Substitutions in a minibinder against a Rickettsia acyltransferase

The target is acyl-[acyl-carrier-protein]--UDP-N-acetylglucosamine O-acyltransferase from Rickettsia.

Target sequence: MAKTFVAEGDALVLLNQNEEAVDTYATAENIYWNNYKENMKNVYEISNMYFAAAKASCTLPKKFWYEKFHNNQIEQFGADHPNSIKILNLKCDGSN

Starting minibinder sequence: GLIVDINELKDKNGNPAFKIMIRRDDEPDKPIATFVDVEGYIMLFDIEKQKWFILEDGEQKEISREEVYEILKEYLPDEIVEEIEEVENEYLN

Backbone model:
Amino acid sequence: MAKTFVAEGDALVLLNQNEEAVDTYATAENIYWNNYKENMKNVYEISNMYFAAAKASCTLPKKFWYEKFHNNQIEQFGADHPNSIKILNLKCDGSN
Amino acid sequence: GLIVDINELKDKNGNPAFKIMIRRDDEPDKPIATFVDVEGYIMLFDIEKQKWFILEDGEQKEISREEVYEILKEYLPDEIVEEIEEVENEYLN
């Protein structure tokens, strides 16, 4: 179920529909949380979703979703996780 | 918005794969894209552009039809690959 929404988000990114992709990734996140809660850290595909979601969010004028996905990735997987580093390296803080 | 029709299936390794059709809600009879997600390969056929694209680390790249079907044949049962090809052919210009 959650993987279905991740696939939809990925398809929307490929169609350059980034705002809709972000909404879809947010739906996937909510389903993952409802299914796994504290066990989310044991589901590696969730971390991959967070990177995709953060990158799509980075294209949007407001960085609310980028910050939310980045913070949630760090909370679940740690700041030293490879995807946490990849998200940070997007430099999506509005400085550009 | 968009209407997304998703079919979940299993690939040759028993892993989930997804076959997706995308439409606009104001023109539901005219699909705009087909999409396949298999073994980490995320590939979309843009019906208007008549091109395949692959998503790699969030970067969109054009990929040849030949390479797409090499990937699909590696991981999907032959009958599923045939179904994907039949759908694509329906929308080729």

All structures and effects on binding described here are computed predictions, not measurements.

Trial 1 makes the substitution V4L in the starting design, which is the first template, the best design so far. V4, on the binder's first strand, lies against target E8. The modelled interaction gets much stronger, and the variant becomes the template. L4 still rests on E8, while elsewhere binder E59 gains a salt bridge to target K55 and binder A33 eases away from target L15. The longer leucine may fill the space beside the target helix better, although its contacts alone do not explain so large a change.

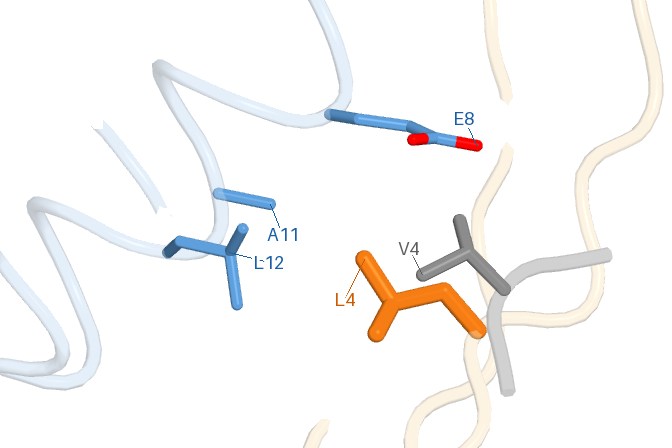
V4L beside target E8, A11 and L12, with the old side chain in gray, the new one in orange and target residues in blue. Here and below, any dashes link polar atoms that lie close in one sampled model; the text goes by what most predictions agree on, which may be fewer bonds.

Trial 2 tests A33L on the third strand, where the alanine only grazes target L15. The result is a large predicted loss, and the template keeps A33. The variant cannot be placed on the target with confidence, so there are no new contacts to read. One possibility is that the gap beside L15 is too narrow for a leucine.

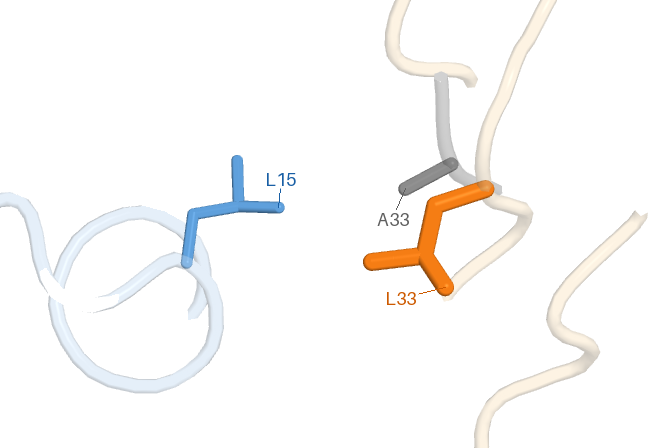
A33L next to target L15.

Trial 3 introduces Q60M on the sixth strand, where the glutamine leans on target L14. This variant is predicted to bind far worse and is set aside. No reliable bound arrangement emerges for it. Methionine has about the reach of glutamine but lacks its amide, which suggests that hydrogen bonding matters here.

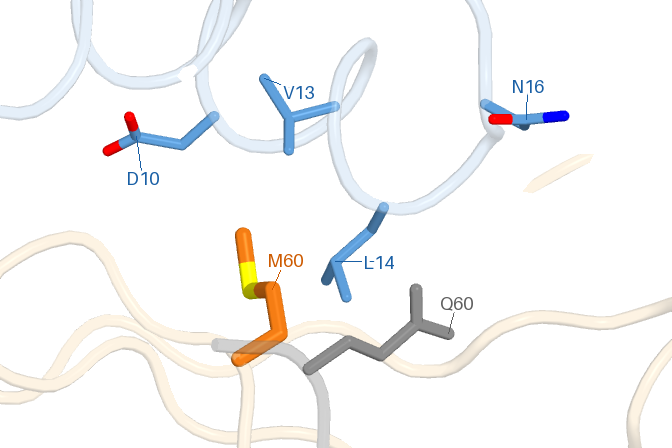
Q60M with target D10, V13, L14 and N16.

In trial 4, D57L replaces a loop aspartate that forms a salt bridge with target K86. The substitution is predicted to diminish binding, so D57 stays. The leucine makes only glancing contact with target F51 and K86. It appears to give up a charge pair without finding enough nonpolar surface in return.

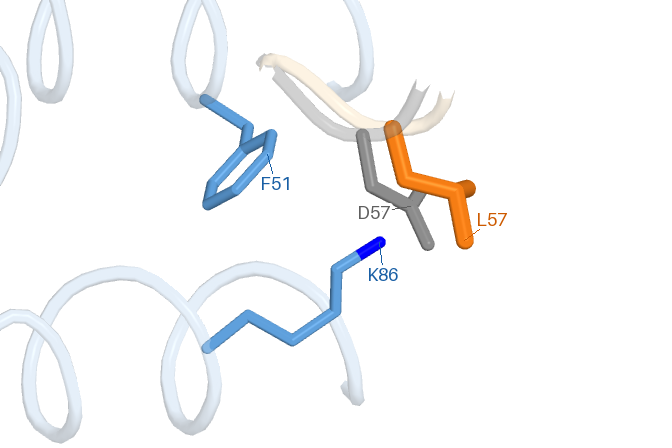
D57L near target F51 and K86.

Trial 5 returns to the first strand with I6V, where the isoleucine sits against target T4 and E8. There is a predicted gain, and V6 joins L4 in the template. Valine keeps both contacts, and binder I20 on the second strand now also reaches target E8. Trimming the side chain by one carbon may let the sheet settle closer to the helix, while preserving the beta-branched shape that suits a strand.

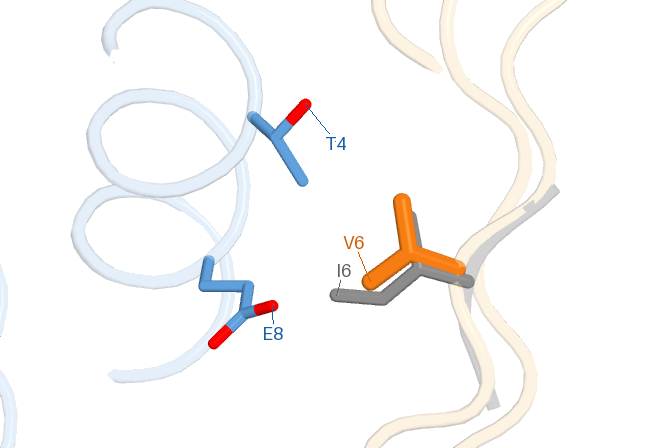
I6V against target T4 and E8.

Trial 6 combines F35R+L44A. F35, on the third strand, covers target A7, D10, A11 and L14, and L44, on the fourth, meets target L14 and L15. The modelled interaction gets much weaker, and neither substitution is kept. R35 forms a hydrogen bond to the backbone of A7 but loses the ring's packing, and A44 hardly reaches L14. The binder also shifts: its L2 moves onto target E8 and A11, while its L4 leaves E8 and L12 and its V6 leaves T4. Stripping nonpolar bulk from the middle of the interface is the likely cause, though the effect cannot be divided between the two substitutions.

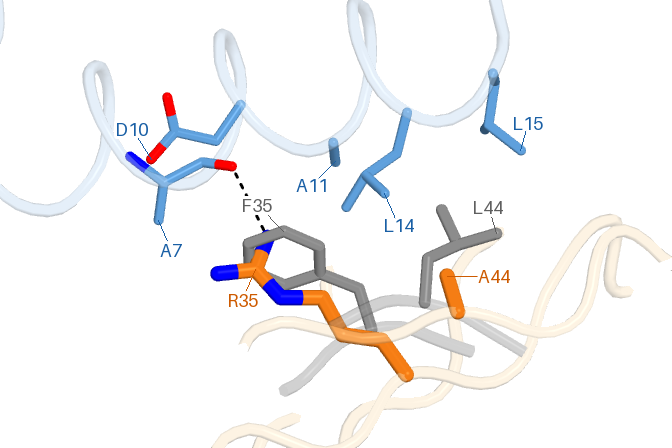
F35R+L44A with target A7, D10, A11, L14 and L15.

Trial 7 places E59F on the sixth strand, removing the glutamate that pairs with target K55. Predicted binding is about the same, and the template stands. The phenylalanine lies against that lysine, so contact between the ring and the lysine's hydrocarbon chain may make up for the missing salt bridge.

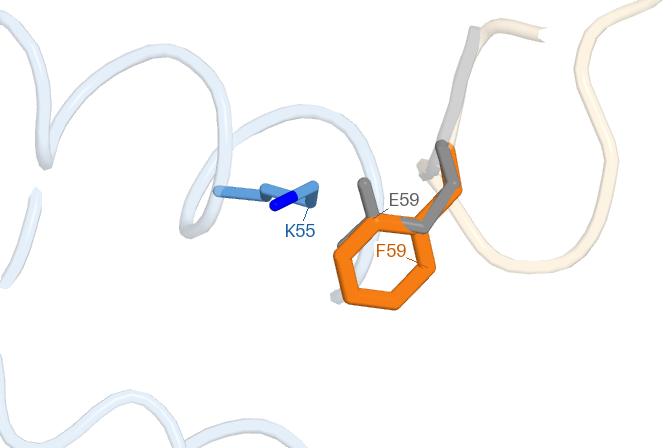
E59F beside target K55.

Trial 8 replaces the same salt-bridging glutamate with tyrosine, E59Y. The modelled interaction is essentially unchanged, and E59 is retained. Tyrosine also rests on target K55, while binder Q60 trades its hydrogen bond to the backbone of target L14 for one to target N16. The lysine seems to accept an opposite charge or an aromatic ring about equally well.

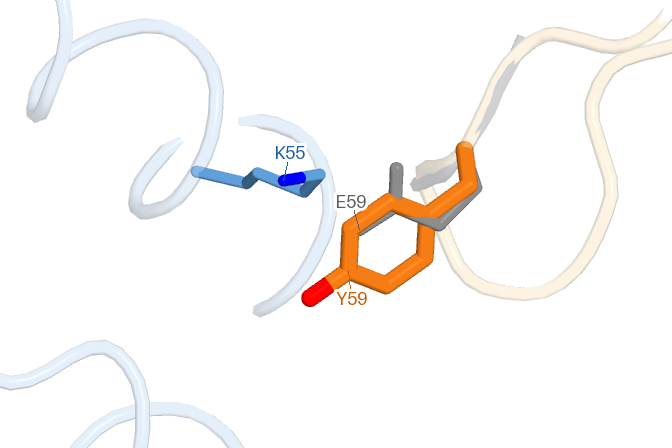
E59Y beside target K55.

Trial 9 pairs F35Y+L55M. In the template, F35 spans target A7, D10, A11 and L14, and L55, on the fifth strand, touches target D10, V13 and L14. The pair brings a large predicted loss and is dropped. Y35 keeps the ring's contacts and adds a hydrogen bond to the backbone of A7, whereas M55 holds V13 and L14 but loses D10. Burying a hydroxyl may cost more than its hydrogen bond returns, and methionine may fit less snugly, but this trial alone cannot separate the two.

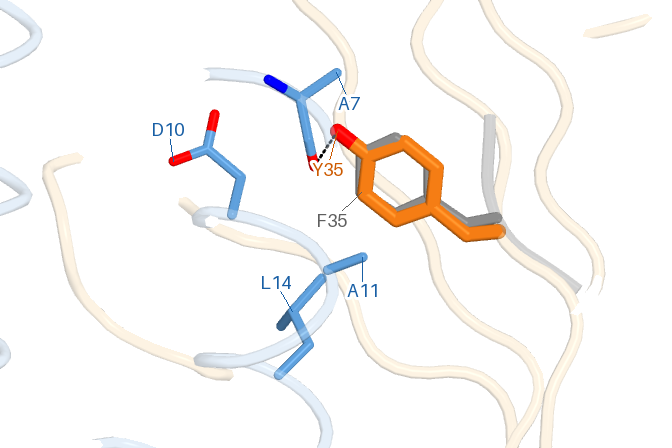
F35Y over target A7, D10, A11 and L14.

Trial 10 makes F18Q on the second strand, where the ring lies across target K3, T4 and A7. The variant is predicted to bind worse, so F18 remains. Glutamine only brushes those residues, and a new hydrogen bond from binder E8 to target T4 evidently does not compensate. A broad, rigid ring probably covers the start of this helix better than a flexible polar chain can.

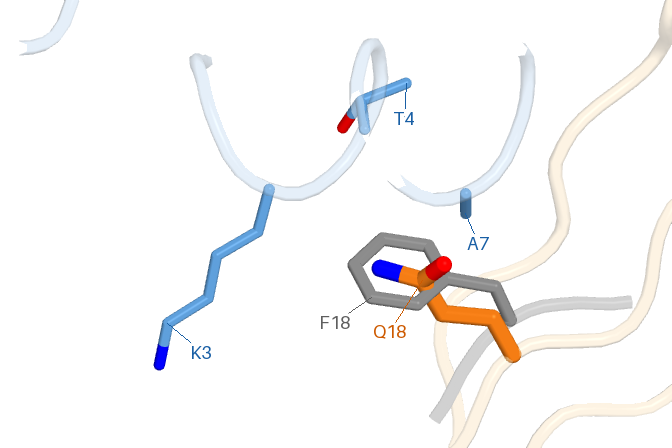
F18Q with target K3, T4 and A7.

Trial 11 tests L55K, putting a positive charge where the binder's leucine contacts target D10, V13 and L14. The modelled interaction gets weaker, and the template is unchanged. The new lysine forms a salt bridge with D10 but gives up the packing against V13 and L14. An exposed charge pair competes with water, and here it seems to be worth less than a leucine on the nonpolar patch.

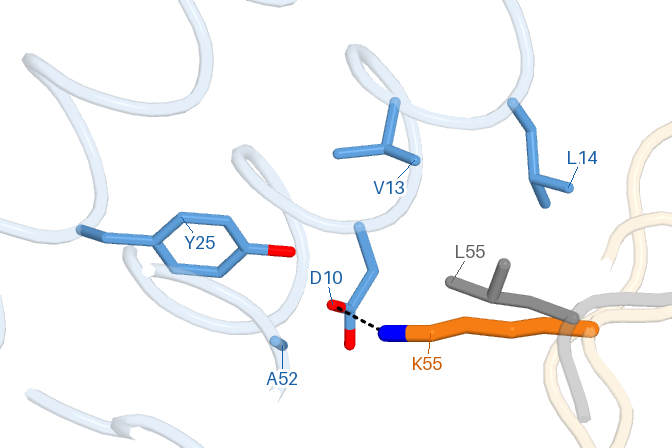
Binder L55K among target D10, V13, L14, Y25 and A52.

In trial 12, L55Y offers an aromatic ring to the same patch of target D10, V13 and L14. This is predicted to diminish binding sharply, and it is not carried forward. Tyrosine retains only the L14 contact, and the salt bridge between binder E59 and target K55 disappears. The ring may be too bulky for the site, disturbing the neighbouring strand as well.

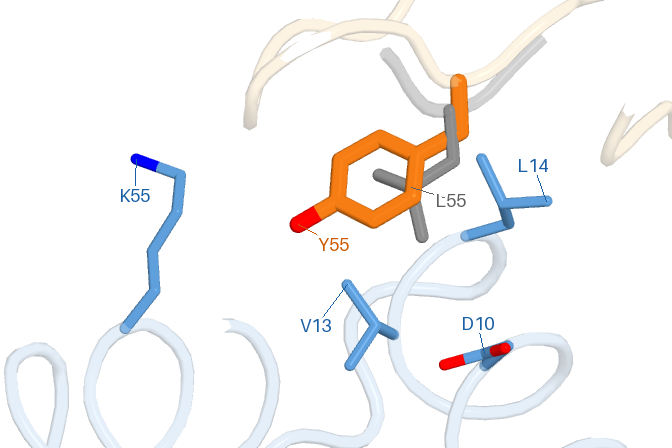
Binder L55Y with target D10, V13, L14 and K55.

Trial 13 makes L55M alone, again replacing the leucine that meets target D10, V13 and L14. A predicted loss follows, and leucine stays. As in trial 9, methionine touches V13 and L14 but not D10, so the branched shape of leucine seems to matter as well as its nonpolar character. The loss is smaller than for F35Y+L55M, which implies that the tyrosine added a penalty of its own in that pair.

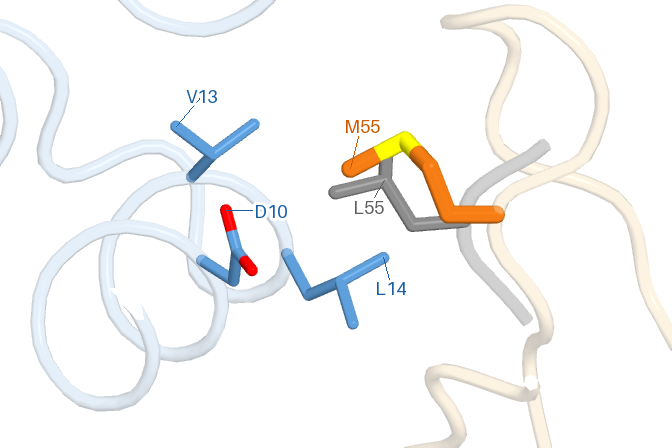
L55M against target D10, V13 and L14.

Trial 14 introduces Q60W. The template's glutamine lies against target L14 and forms a hydrogen bond to its backbone. With tryptophan, the design is predicted to bind far worse, and Q60 is kept. The modelling yields no trustworthy placement, so the reason is uncertain. Since methionine and tryptophan differ greatly in shape yet fare alike, the loss of the glutamine amide is a plausible common cause.

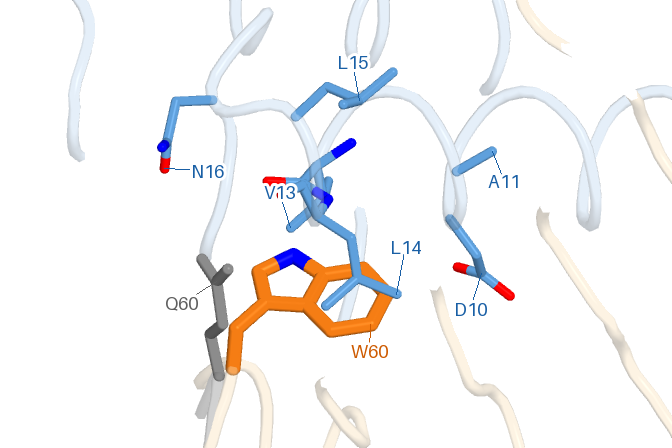
Q60W, laid onto the template's pose, with target D10, A11, V13, L14, L15 and N16.

Trial 15 combines L2N+I42R. L2, on the first strand, touches Q17 in a target loop, and I42, on the fourth, sits against target D10. Together the substitutions are predicted to boost binding, and both enter the template. N2 now contacts target L12 and E20, forming hydrogen bonds to E20 through both its backbone and its side chain. R42 keeps the contact with D10 and adds a salt bridge, which may also offset the repulsion between that aspartate and the nearby binder D37. Each substitution gives an acidic target residue a polar partner, but neither is tested alone, so the credit belongs to the pair.

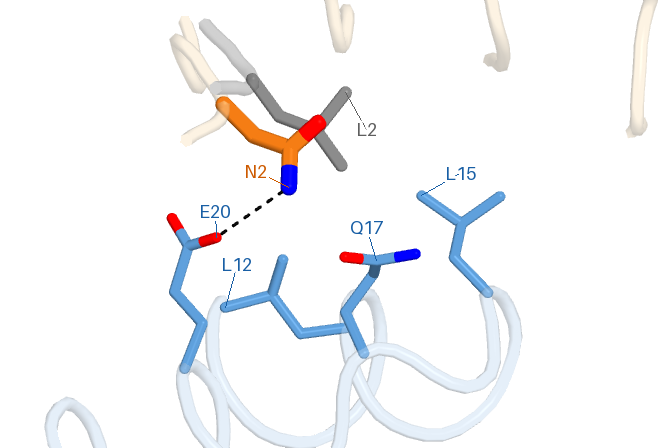
L2N with target L12, L15, Q17 and E20.

Trial 16 repeats L55K on this new template, where the leucine still contacts target D10, V13 and L14. The modelled interaction again gets weaker, and L55 is retained. This time the lysine keeps those contacts but forms no salt bridge, while binder E8 gains a hydrogen bond to target T4. Lost contacts therefore cannot explain both lysine results. A reason that fits both is the cost of bringing a charged, flexible side chain next to nonpolar V13 and L14.

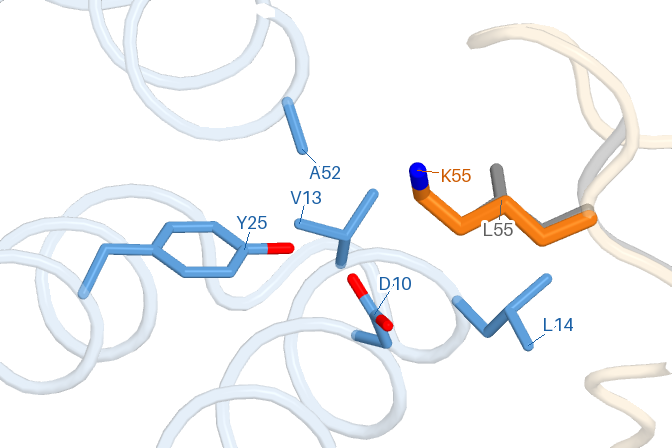
Binder L55K in the trial 15 template, with target D10, V13, L14, Y25 and A52.

The best design overall comes from trial 15. It carries L2N+V4L+I6V+I42R and is predicted to bind far better than the starting design, with a confidently modelled interface.

Final sequence: GNILDVNELKDKNGNPAFKIMIRRDDEPDKPIATFVDVEGYRMLFDIEKQKWFILEDGEQKEISREEVYEILKEYLPDEIVEEIEEVENEYLN

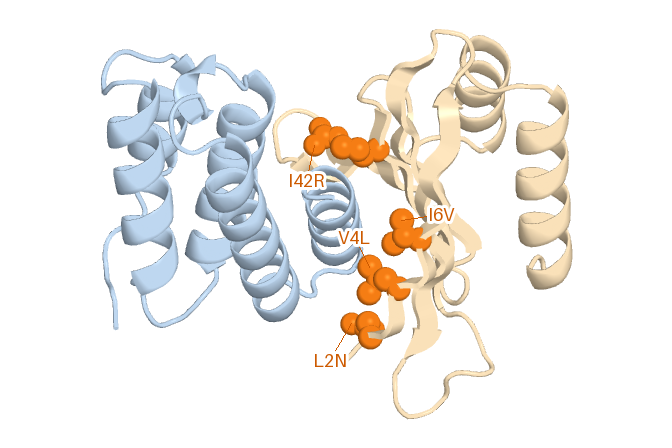
The whole final complex, with the target in pale blue, the binder in pale orange and the side chains that differ from the start as orange spheres.

For this target, the predictions favor a sheet that lays closely fitted nonpolar side chains along the helix running from K3 to L15. At the centre, binder F35 covers target A7, D10, A11 and L14, binder L44 meets A11, L14 and L15, and binder L55 fits against D10, V13 and L14. A phenylalanine at binder position 18 covers the start of the helix. On the first strand, size is best tuned site by site, with leucine preferred to valine at position 4 and valine to isoleucine at position 6.

Around this core, the predictions favor polar partners. Binder N2 and R42, supported as a pair, engage target E20 and D10, and binder Q60 forms hydrogen bonds at the end of the helix, in the final model to the backbone of target V13 and to N16. Aspartate is preferred to leucine at binder position 57, although its salt bridge to target K86 is absent from the final model, and position 59 accepts glutamate, phenylalanine or tyrosine. The changes to avoid in the binder, according to the predictions, are leucine at 33, glutamine at 18, methionine or tryptophan at 60, lysine, methionine or tyrosine at 55, and the pairs F35R+L44A and F35Y+L55M. In these models, a new hydrogen bond or salt bridge does not repay the loss of a well-fitted nonpolar side chain from the core.